# Editing a minibinder against a bacterial PIN domain-containing protein

The binder covered a mostly helical surface of its target, a bacterial PIN domain-containing protein, where nonpolar side chains lay among charged ones, many of them arginines.

Target sequence: MAKHLIDTDLYIDLIQSGTTLPLIREIYDKDAPGIYFSSVVAQELLAGARSPAGKRRVEILFRPFEKVGRVVTPSHNQWKAAGGILAKVRKDRPDLKSKLPALVNDCLLALTARSLGATLYTRNRDDFMLLQSVRSFSLVVIT

Starting minibinder, 76 residues: MITEEELERLLRELREFLRNHGVDDSVKALVDDIVAELRGGGDDTEILILQAWFIIAYYRREARRRRRRRRRRRRR

The two are predicted to dock like this:
Amino acid sequence: MAKHLIDTDLYIDLIQSGTTLPLIREIYDKDAPGIYFSSVVAQELLAGARSPAGKRRVEILFRPFEKVGRVVTPSHNQWKAAGGILAKVRKDRPDLKSKLPALVNDCLLALTARSLGATLYTRNRDDFMLLQSVRSFSLVVIT
Amino acid sequence: MITEEELERLLRELREFLRNHGVDDSVKALVDDIVAELRGGGDDTEILILQAWFIIAYYRREARRRRRRRRRRRRR
Repeated sequence: MAKHLIDTDLYIDLIQSGTTLPLIREIYDKDAPGIYFSSVVAQELLAGARSPAGKRRVEILFRPFEKVGRVVTPSHNQWKAAGGILAKVRKDRPDLKSKLPALVNDCLLALTARSLGATLYTRNRDDFMLLQSVRSFSLVVIT
Repeated sequence: MITEEELERLLRELREFLRNHGVDDSVKALVDDIVAELRGGGDDTEILILQAWFIIAYYRREARRRRRRRRRRRRR
């Protein structure tokens, strides 16, 4: 059974404009039982919500995954692995040192996808391809 | 964009889902909330439809997985 993990940016577009609805619906039609929701994505969506209505829309989105036990949370070992990936990025790309704090959530999401054997879907080509050069995971970049 | 016909089909499938599956109270409450919100016609209709499809597909697949595992233990 194929497994899928959807990045925050695609859900933001779904909530704000609906532009990613056809893509997300295609994933659901194909493999709904294999879709997982990251707690990293949930917290990013909630942090971006500016009103009670916005918060409710975010909660509607992940509520079914909570009920069926498909919200995944990074383990301590995944947090440790993210530190190792960021250390290697720092060594290989010292020009990116100031960006490392902004890559933490992406690392956790990539490591979640790796651990699940899931494909990660995102529009953020540059960050996830950089992380993929350090640690393998399945990635689909949406243009 | 969902048509009125697609919405009525989805509501019928959600009602049939509740009737035909032994889901726990928290999942039943979620489905009831989705149905109530869809009937209310708010701005969240497309997100709610997506979540309803996820629930239906998830439980249909899980039931099929349980039956397939039991059948593979027997010789064909």

Nothing was measured at the bench; all structures and effects on binding were computed.

In the starting design, the binder's third helix lay across target residues including Y28, L61, P64, F65 and V68. Its second helix and the connecting loop met a basic stretch formed by target R56, R57, R63 and K67. Each mutant was made from, and compared with, the best design up to that point, called the reference.

## Mutant 1: F54W

F54W, in the binder's third helix, left predicted affinity about the same. The phenylalanine had rested against target Y28, A32, P64, F65 and V68. Tryptophan kept those neighbours and added a hydrogen bond to the backbone of target A32, while binder Q51 gained one to target Y28. The site evidently had room for a larger ring, but the additions brought no clear benefit, and the starting design remained the reference.

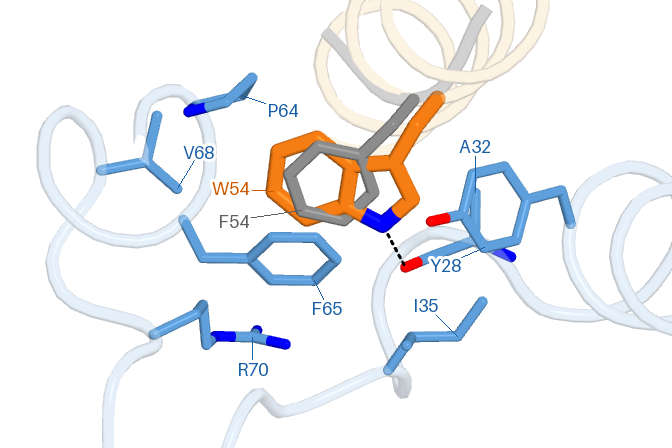
F54W, with the old side chain in gray, the new one in orange, and target residues including Y28, A32 and F65 in blue. Each close-up shows one of several predicted models, with close polar atoms joined by dashes; only those that persist from model to model count as bonds in the text.

## Mutant 2: L48I and F54L

With L48I and F54L together in the third helix, the modelled interface deteriorated. Binder L48 had touched target I60, and F54 had occupied the patch around target Y28 and F65. The mutant could not be placed reliably on the target, so its contacts were unknown. Losing the aromatic ring was a plausible cause, though the altered branching at position 48 may also have mattered. Neither edit was kept.

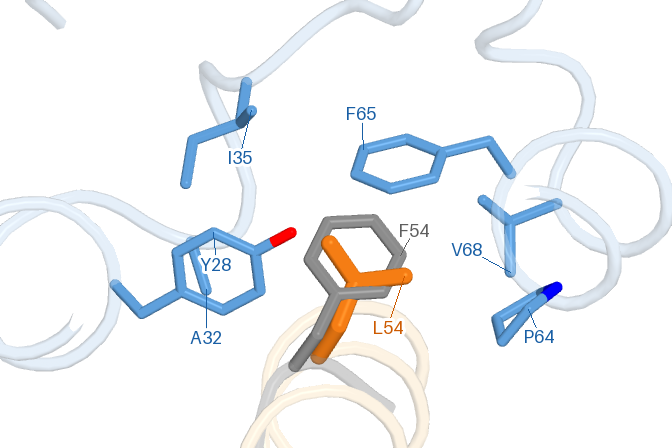
F54L beside target Y28, A32, P64 and F65.

## Mutant 3: L50F

L50F made no appreciable difference to predicted affinity. On the third helix, leucine had contacted target I24, R25 and Y28. Phenylalanine stayed with target I24 but otherwise turned to Y11, L14, L61 and F65. Binder R61 also came near target R70, pairing like charges. Gains and losses may have cancelled, and the reference was unchanged.

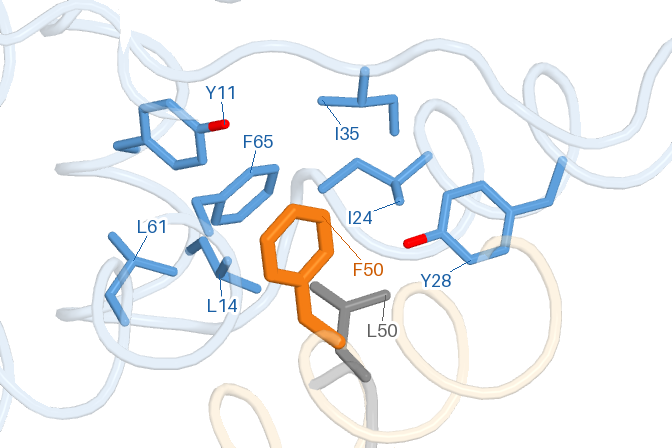
L50F among target Y11, L14, I24, L61 and F65.

## Mutant 4: E37M

Predicted affinity rose with E37M, in the second helix. Glutamate had formed a salt bridge with target R56, whereas methionine lay against target I60. Covering that nonpolar side chain was probably worth more than an ion pair competing with water. The gain came even though binder L50 lost touch with target I24 and binder Q51 lost its hydrogen bond to the target L61 backbone. This mutant became the reference.

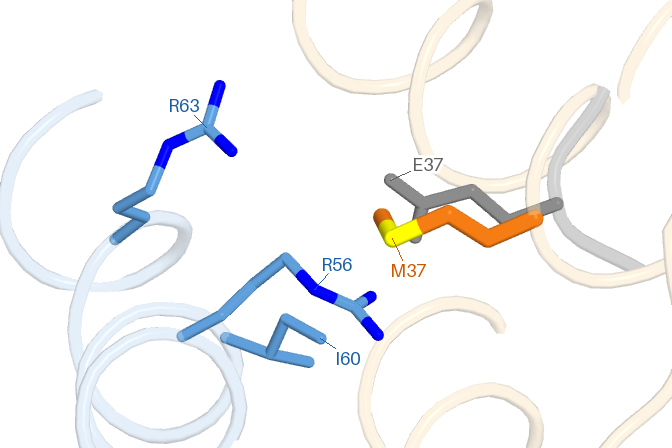
E37M with target R56, I60 and R63.

## Mutant 5: I47L and F54V

Combining I47L and F54V made predicted affinity fall. Binder I47, early in the third helix, had sat against target L14, I15 and L61. No dependable bound arrangement emerged for the mutant. Valine is much smaller than phenylalanine and less suited to a helix, so it may have left the patch around target F65 uncovered, but its effect could not be separated from that of I47L. Both were dropped.

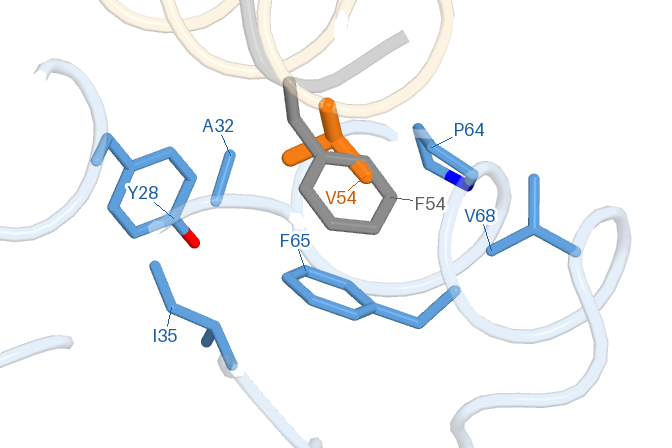
F54V beside target Y28, A32, F65 and V68.

## Mutant 6: L50F

L50F, now on the reference carrying E37M, caused the modelled interface to deteriorate. The ring kept the leucine's contacts with target L14 and Y28 but exchanged L21 and R25 for Y11 and I24. Elsewhere, binder L30 parted from target K67. These shifts did not clearly explain why a previously neutral edit now carried a cost. Leucine stayed.

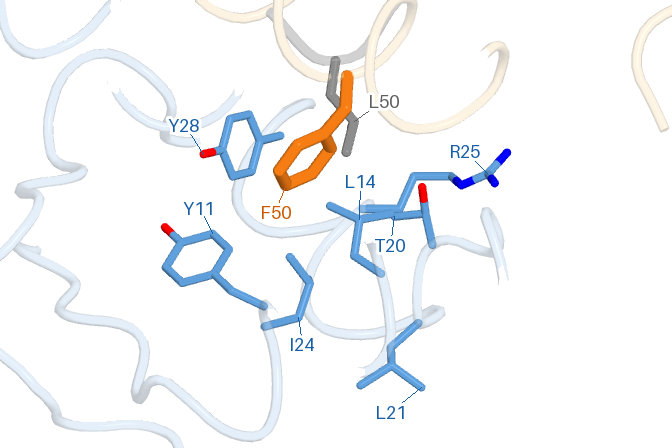
L50F with target Y11, L14, L21, I24, R25 and Y28.

## Mutant 7: L30F and D33V

The second-helix pair L30F and D33V lowered predicted affinity and was discarded. Phenylalanine met target R63, P64 and K67, just as leucine had. Valine gave up the aspartate's salt bridge to target R63 and found no lasting partner. Removing an acid from beside this basic stretch was a likely cost, although the bulkier ring could have contributed.

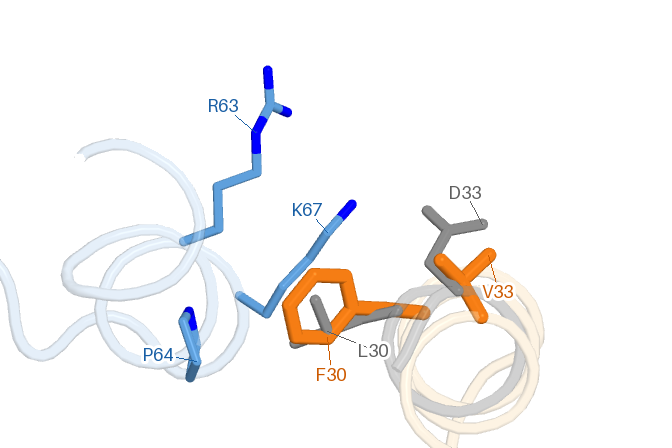
L30F and D33V facing target R63, P64 and K67.

## Mutant 8: L30H

Predicted affinity fell with L30H. Histidine remained against target R63 and P64 but no longer reached K67. A proline ring and the carbon stems of arginine and lysine offer a nonpolar surface, which probably suited leucine better than a polar ring. New contacts along the binder's third helix did not make up the difference, and L30 was retained.

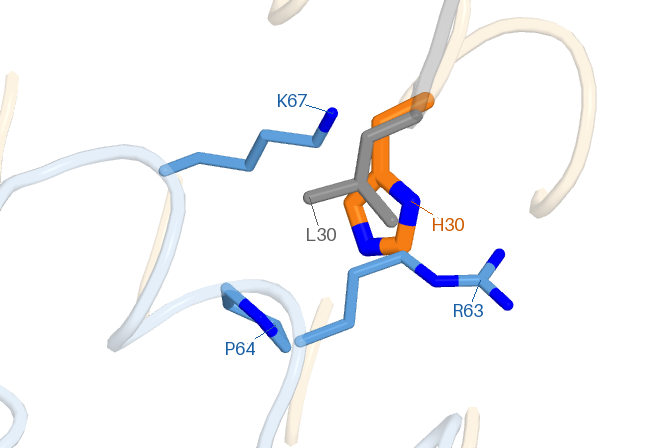
L30H next to target R63, P64 and K67.

## Mutant 9: D44E and Y59F

The modelled interface held level with D44E and Y59F. In the binder's loop, the longer acid moved its salt bridge from target R57 to R56 while touching R57 and I60, and binder D43 took over the pairing with target R57. On the third helix, phenylalanine contacted target V68 as tyrosine had, suggesting that this contact did not need the hydroxyl. Neither edit was carried forward.

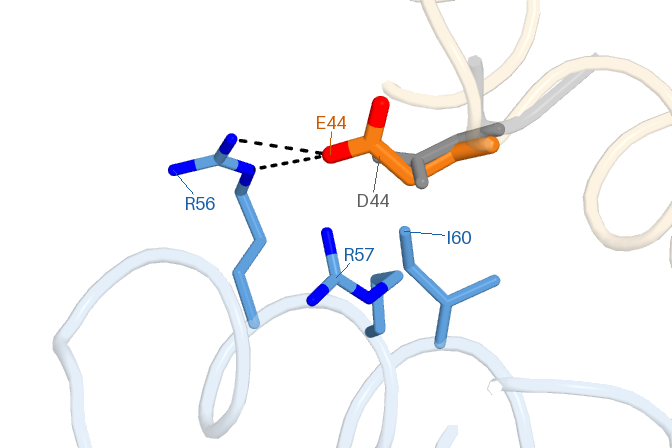
D44E near target R56, R57 and I60.

## Mutant 10: L50M

L50M improved the modelled interface and joined E37M in the reference. Methionine kept the leucine's contacts with target L21, R25 and Y28 and traded L14 for I24. Next door, binder Q51 gained contact with target Y28 and hydrogen bonds to the backbone of target I60 and L61, though binder I47 left target L61. The flexible, unbranched chain may have let this part of the helix settle more comfortably.

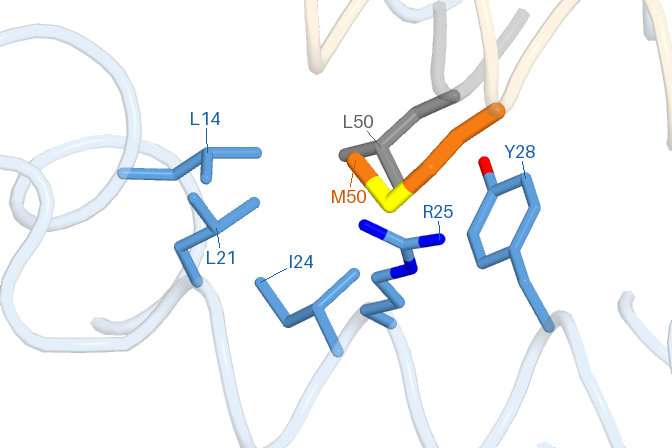
L50M among target L14, L21, I24, R25 and Y28.

## Mutant 11: A63V

After A63V, predicted affinity was essentially unchanged. This binder position lay farther along the third helix, and neither alanine nor valine made a persistent contact with the target. The extra nonpolar bulk apparently had nothing to cover, and the edit was not adopted.

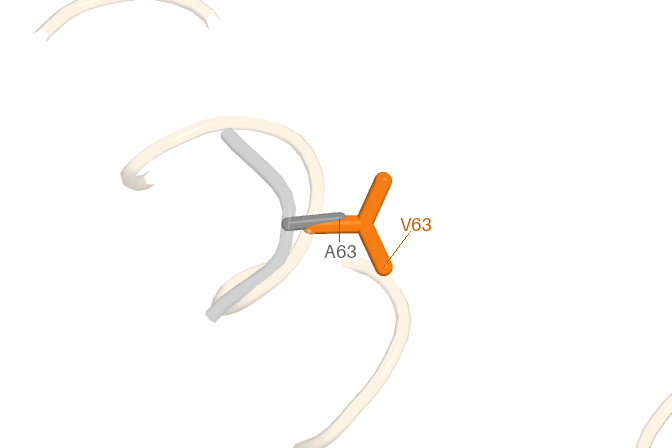
A63V, with no target residue near enough to be drawn.

## Mutant 12: D33E and M50F

D33E with M50F produced a steep fall in predicted affinity. Glutamate preserved the salt bridge to target R63 and added one to R56. Phenylalanine kept target I24, R25 and Y28 but lost L21, while binder Q51 lost its contact with target Y28 and its hydrogen bond to the target I60 backbone. A rigid ring disturbing its neighbour seemed the likelier cause, though this pair alone could not establish that. The reference stood.

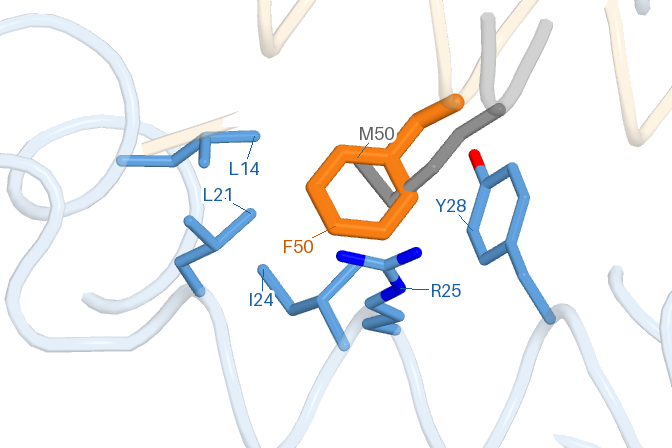
M50F with target L21, I24, R25 and Y28.

## Mutant 13: D33E and A57R

When D33E was paired with A57R, the modelled interface improved. Binder E33 again bridged to target R56 as well as R63. On the third helix, alanine had touched only target P33. Arginine also reached target A32, formed a salt bridge with D29 and donated a hydrogen bond to the Y28 backbone. Binder E46 additionally paired with target R25.

Both longer side chains seemed to benefit from reaching opposite charges, and both entered the reference, their separate shares unknown. The result also pointed to M50F as the liability in mutant 12.

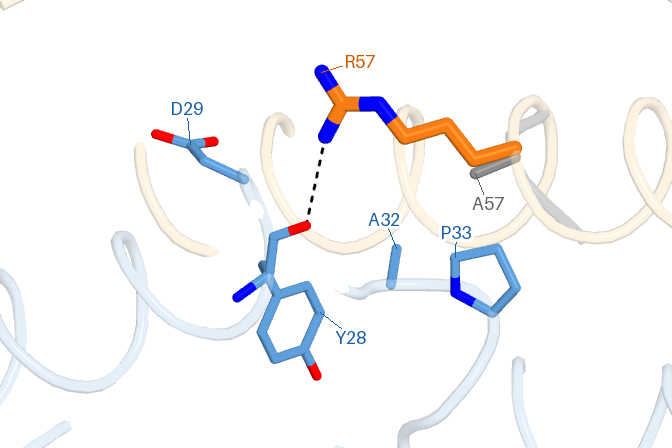
A57R beside target Y28, D29, A32 and P33.

## Mutant 14: F54H

The modelled interface deteriorated sharply with F54H. Histidine held on to target Y28, A32 and F65 but lost P64 and V68, and binder Q51 lost its hydrogen bond and packing with target Y28. A smaller, more polar ring was presumably a poor match for this hydrophobic patch, so aromatic character alone appeared insufficient. The edit was rejected.

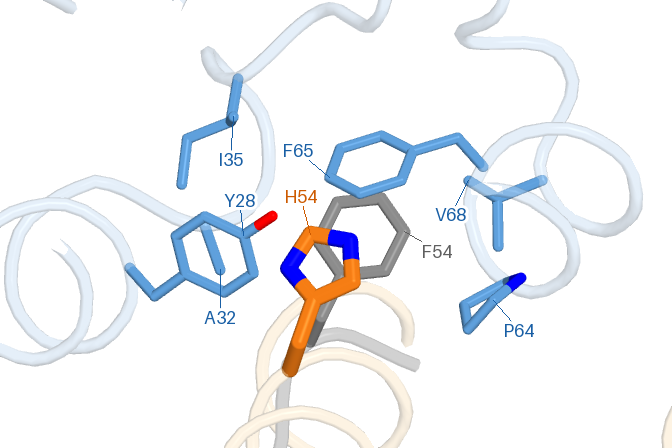
F54H among target Y28, A32, P64, F65 and V68.

## Mutant 15: L30A

L30A sent predicted affinity far below that of the reference and was set aside. Leucine had spanned target R63, P64 and K67, whereas alanine touched only K67, which binder S26 no longer contacted. Because alanine favors helices, the loss more likely came from missing nonpolar packing than from a weakened second helix.

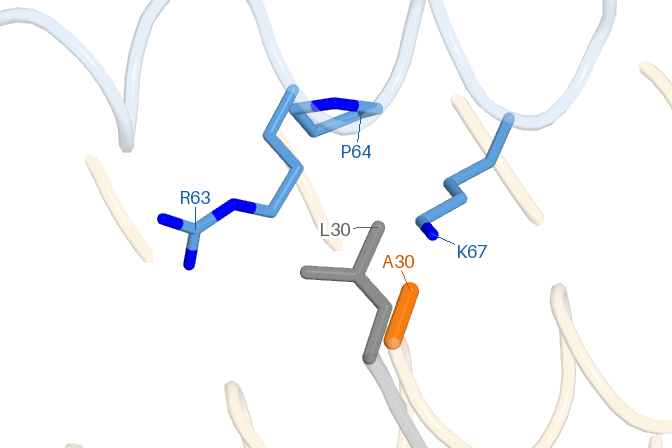
L30A opposite target R63, P64 and K67.

## Mutant 16: F54W and R61W

Together, F54W and R61W raised predicted affinity, giving a new reference. Binder W54 kept the phenylalanine's partners, extended to target I35 and hydrogen-bonded to the target A32 backbone. Farther along the helix, R61 had touched target M1 and P33, while W61 rested on P33 alone. Binder E6 gained a salt bridge with target R25, although binder Q51 came away from target Y28.

Aromatic rings pack well against proline, which may have helped. F54W alone had been neutral, but in a different background, so the gain could not be assigned to R61W.

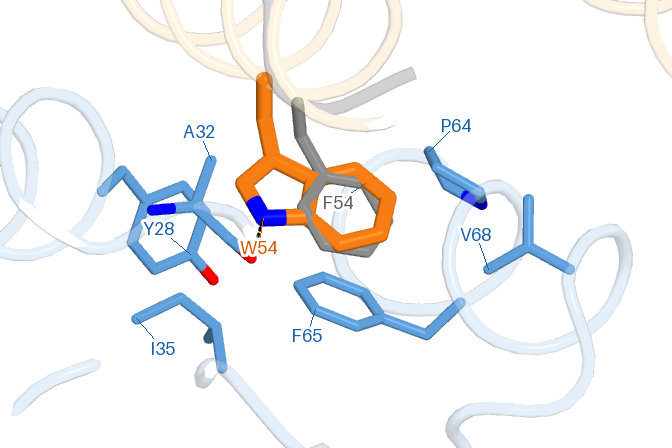
F54W with target Y28, A32, I35, P64, F65 and V68.

## Mutant 17: L14A and M50F

Predicted affinity fell heavily with L14A and M50F, and neither was kept. Binder position 14, in the first helix, had no stable target contact before or after, though shortening it could have loosened the binder's own core. Phenylalanine stayed against target R25 and Y28 but exchanged I24 for L14 and T20. As in mutant 12, binder Q51 lost its hydrogen bond to the target I60 backbone, which cast suspicion on the ring without clearing L14A.

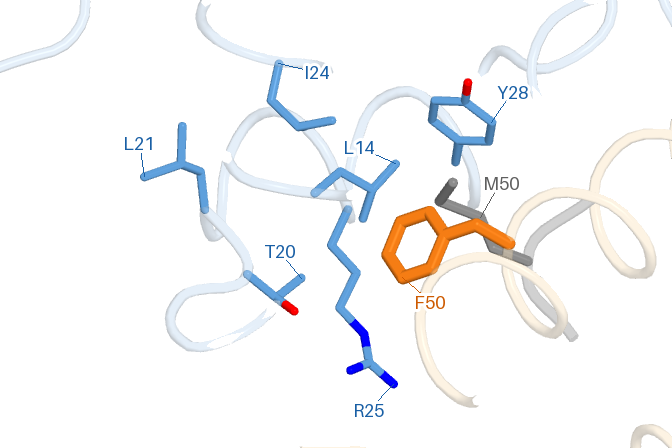
M50F among target L14, T20, I24, R25 and Y28.

## The best design and what the predictions favor

Mutant 16 was the best design overall, carrying D33E, E37M, L50M, F54W, A57R and R61W. Its interface was modelled with confidence and was greatly improved over the starting one.

Final sequence: MITEEELERLLRELREFLRNHGVDDSVKALVDEIVAMLRGGGDDTEILIMQAWWIIRYYRWEARRRRRRRRRRRRR

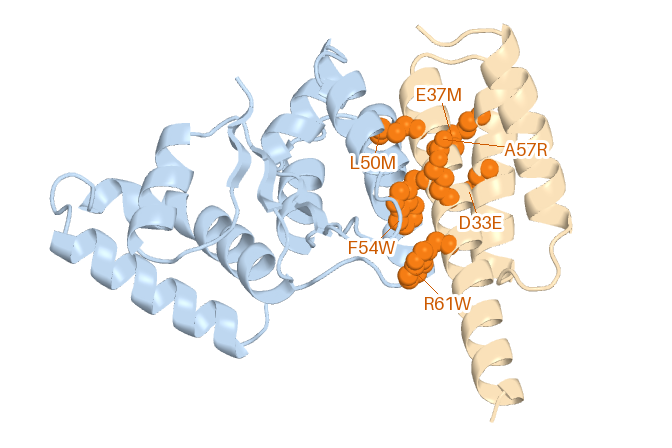
The whole final complex, with the target in pale blue, the binder in pale orange and the side chains that differ from the start as orange spheres.

The predictions favor a binder whose third helix places a large hydrophobic aromatic, phenylalanine or tryptophan, at position 54, against target Y28, A32, P64, F65 and V68. Nearby, they favor a flexible methionine at position 50, against target I24, R25 and Y28, with binder Q51 hydrogen-bonding to the target backbone. On the second helix, medium-sized nonpolar side chains fit best: leucine at 30 against target R63 and P64, and methionine at 37 against target I60.

Around that center, the favored design matches charges, with binder E33 at target R63, binder D44 at target R57 and binder R57 at target D29, and it lays binder W61 on target P33. Support for these outer positions comes only from paired edits.

The predictions argue against small or polar residues at binder positions 30 and 54 and, less certainly, against removing the acid at 33. They also disfavor phenylalanine at 50, which was at best neutral even when it reached new parts of the target.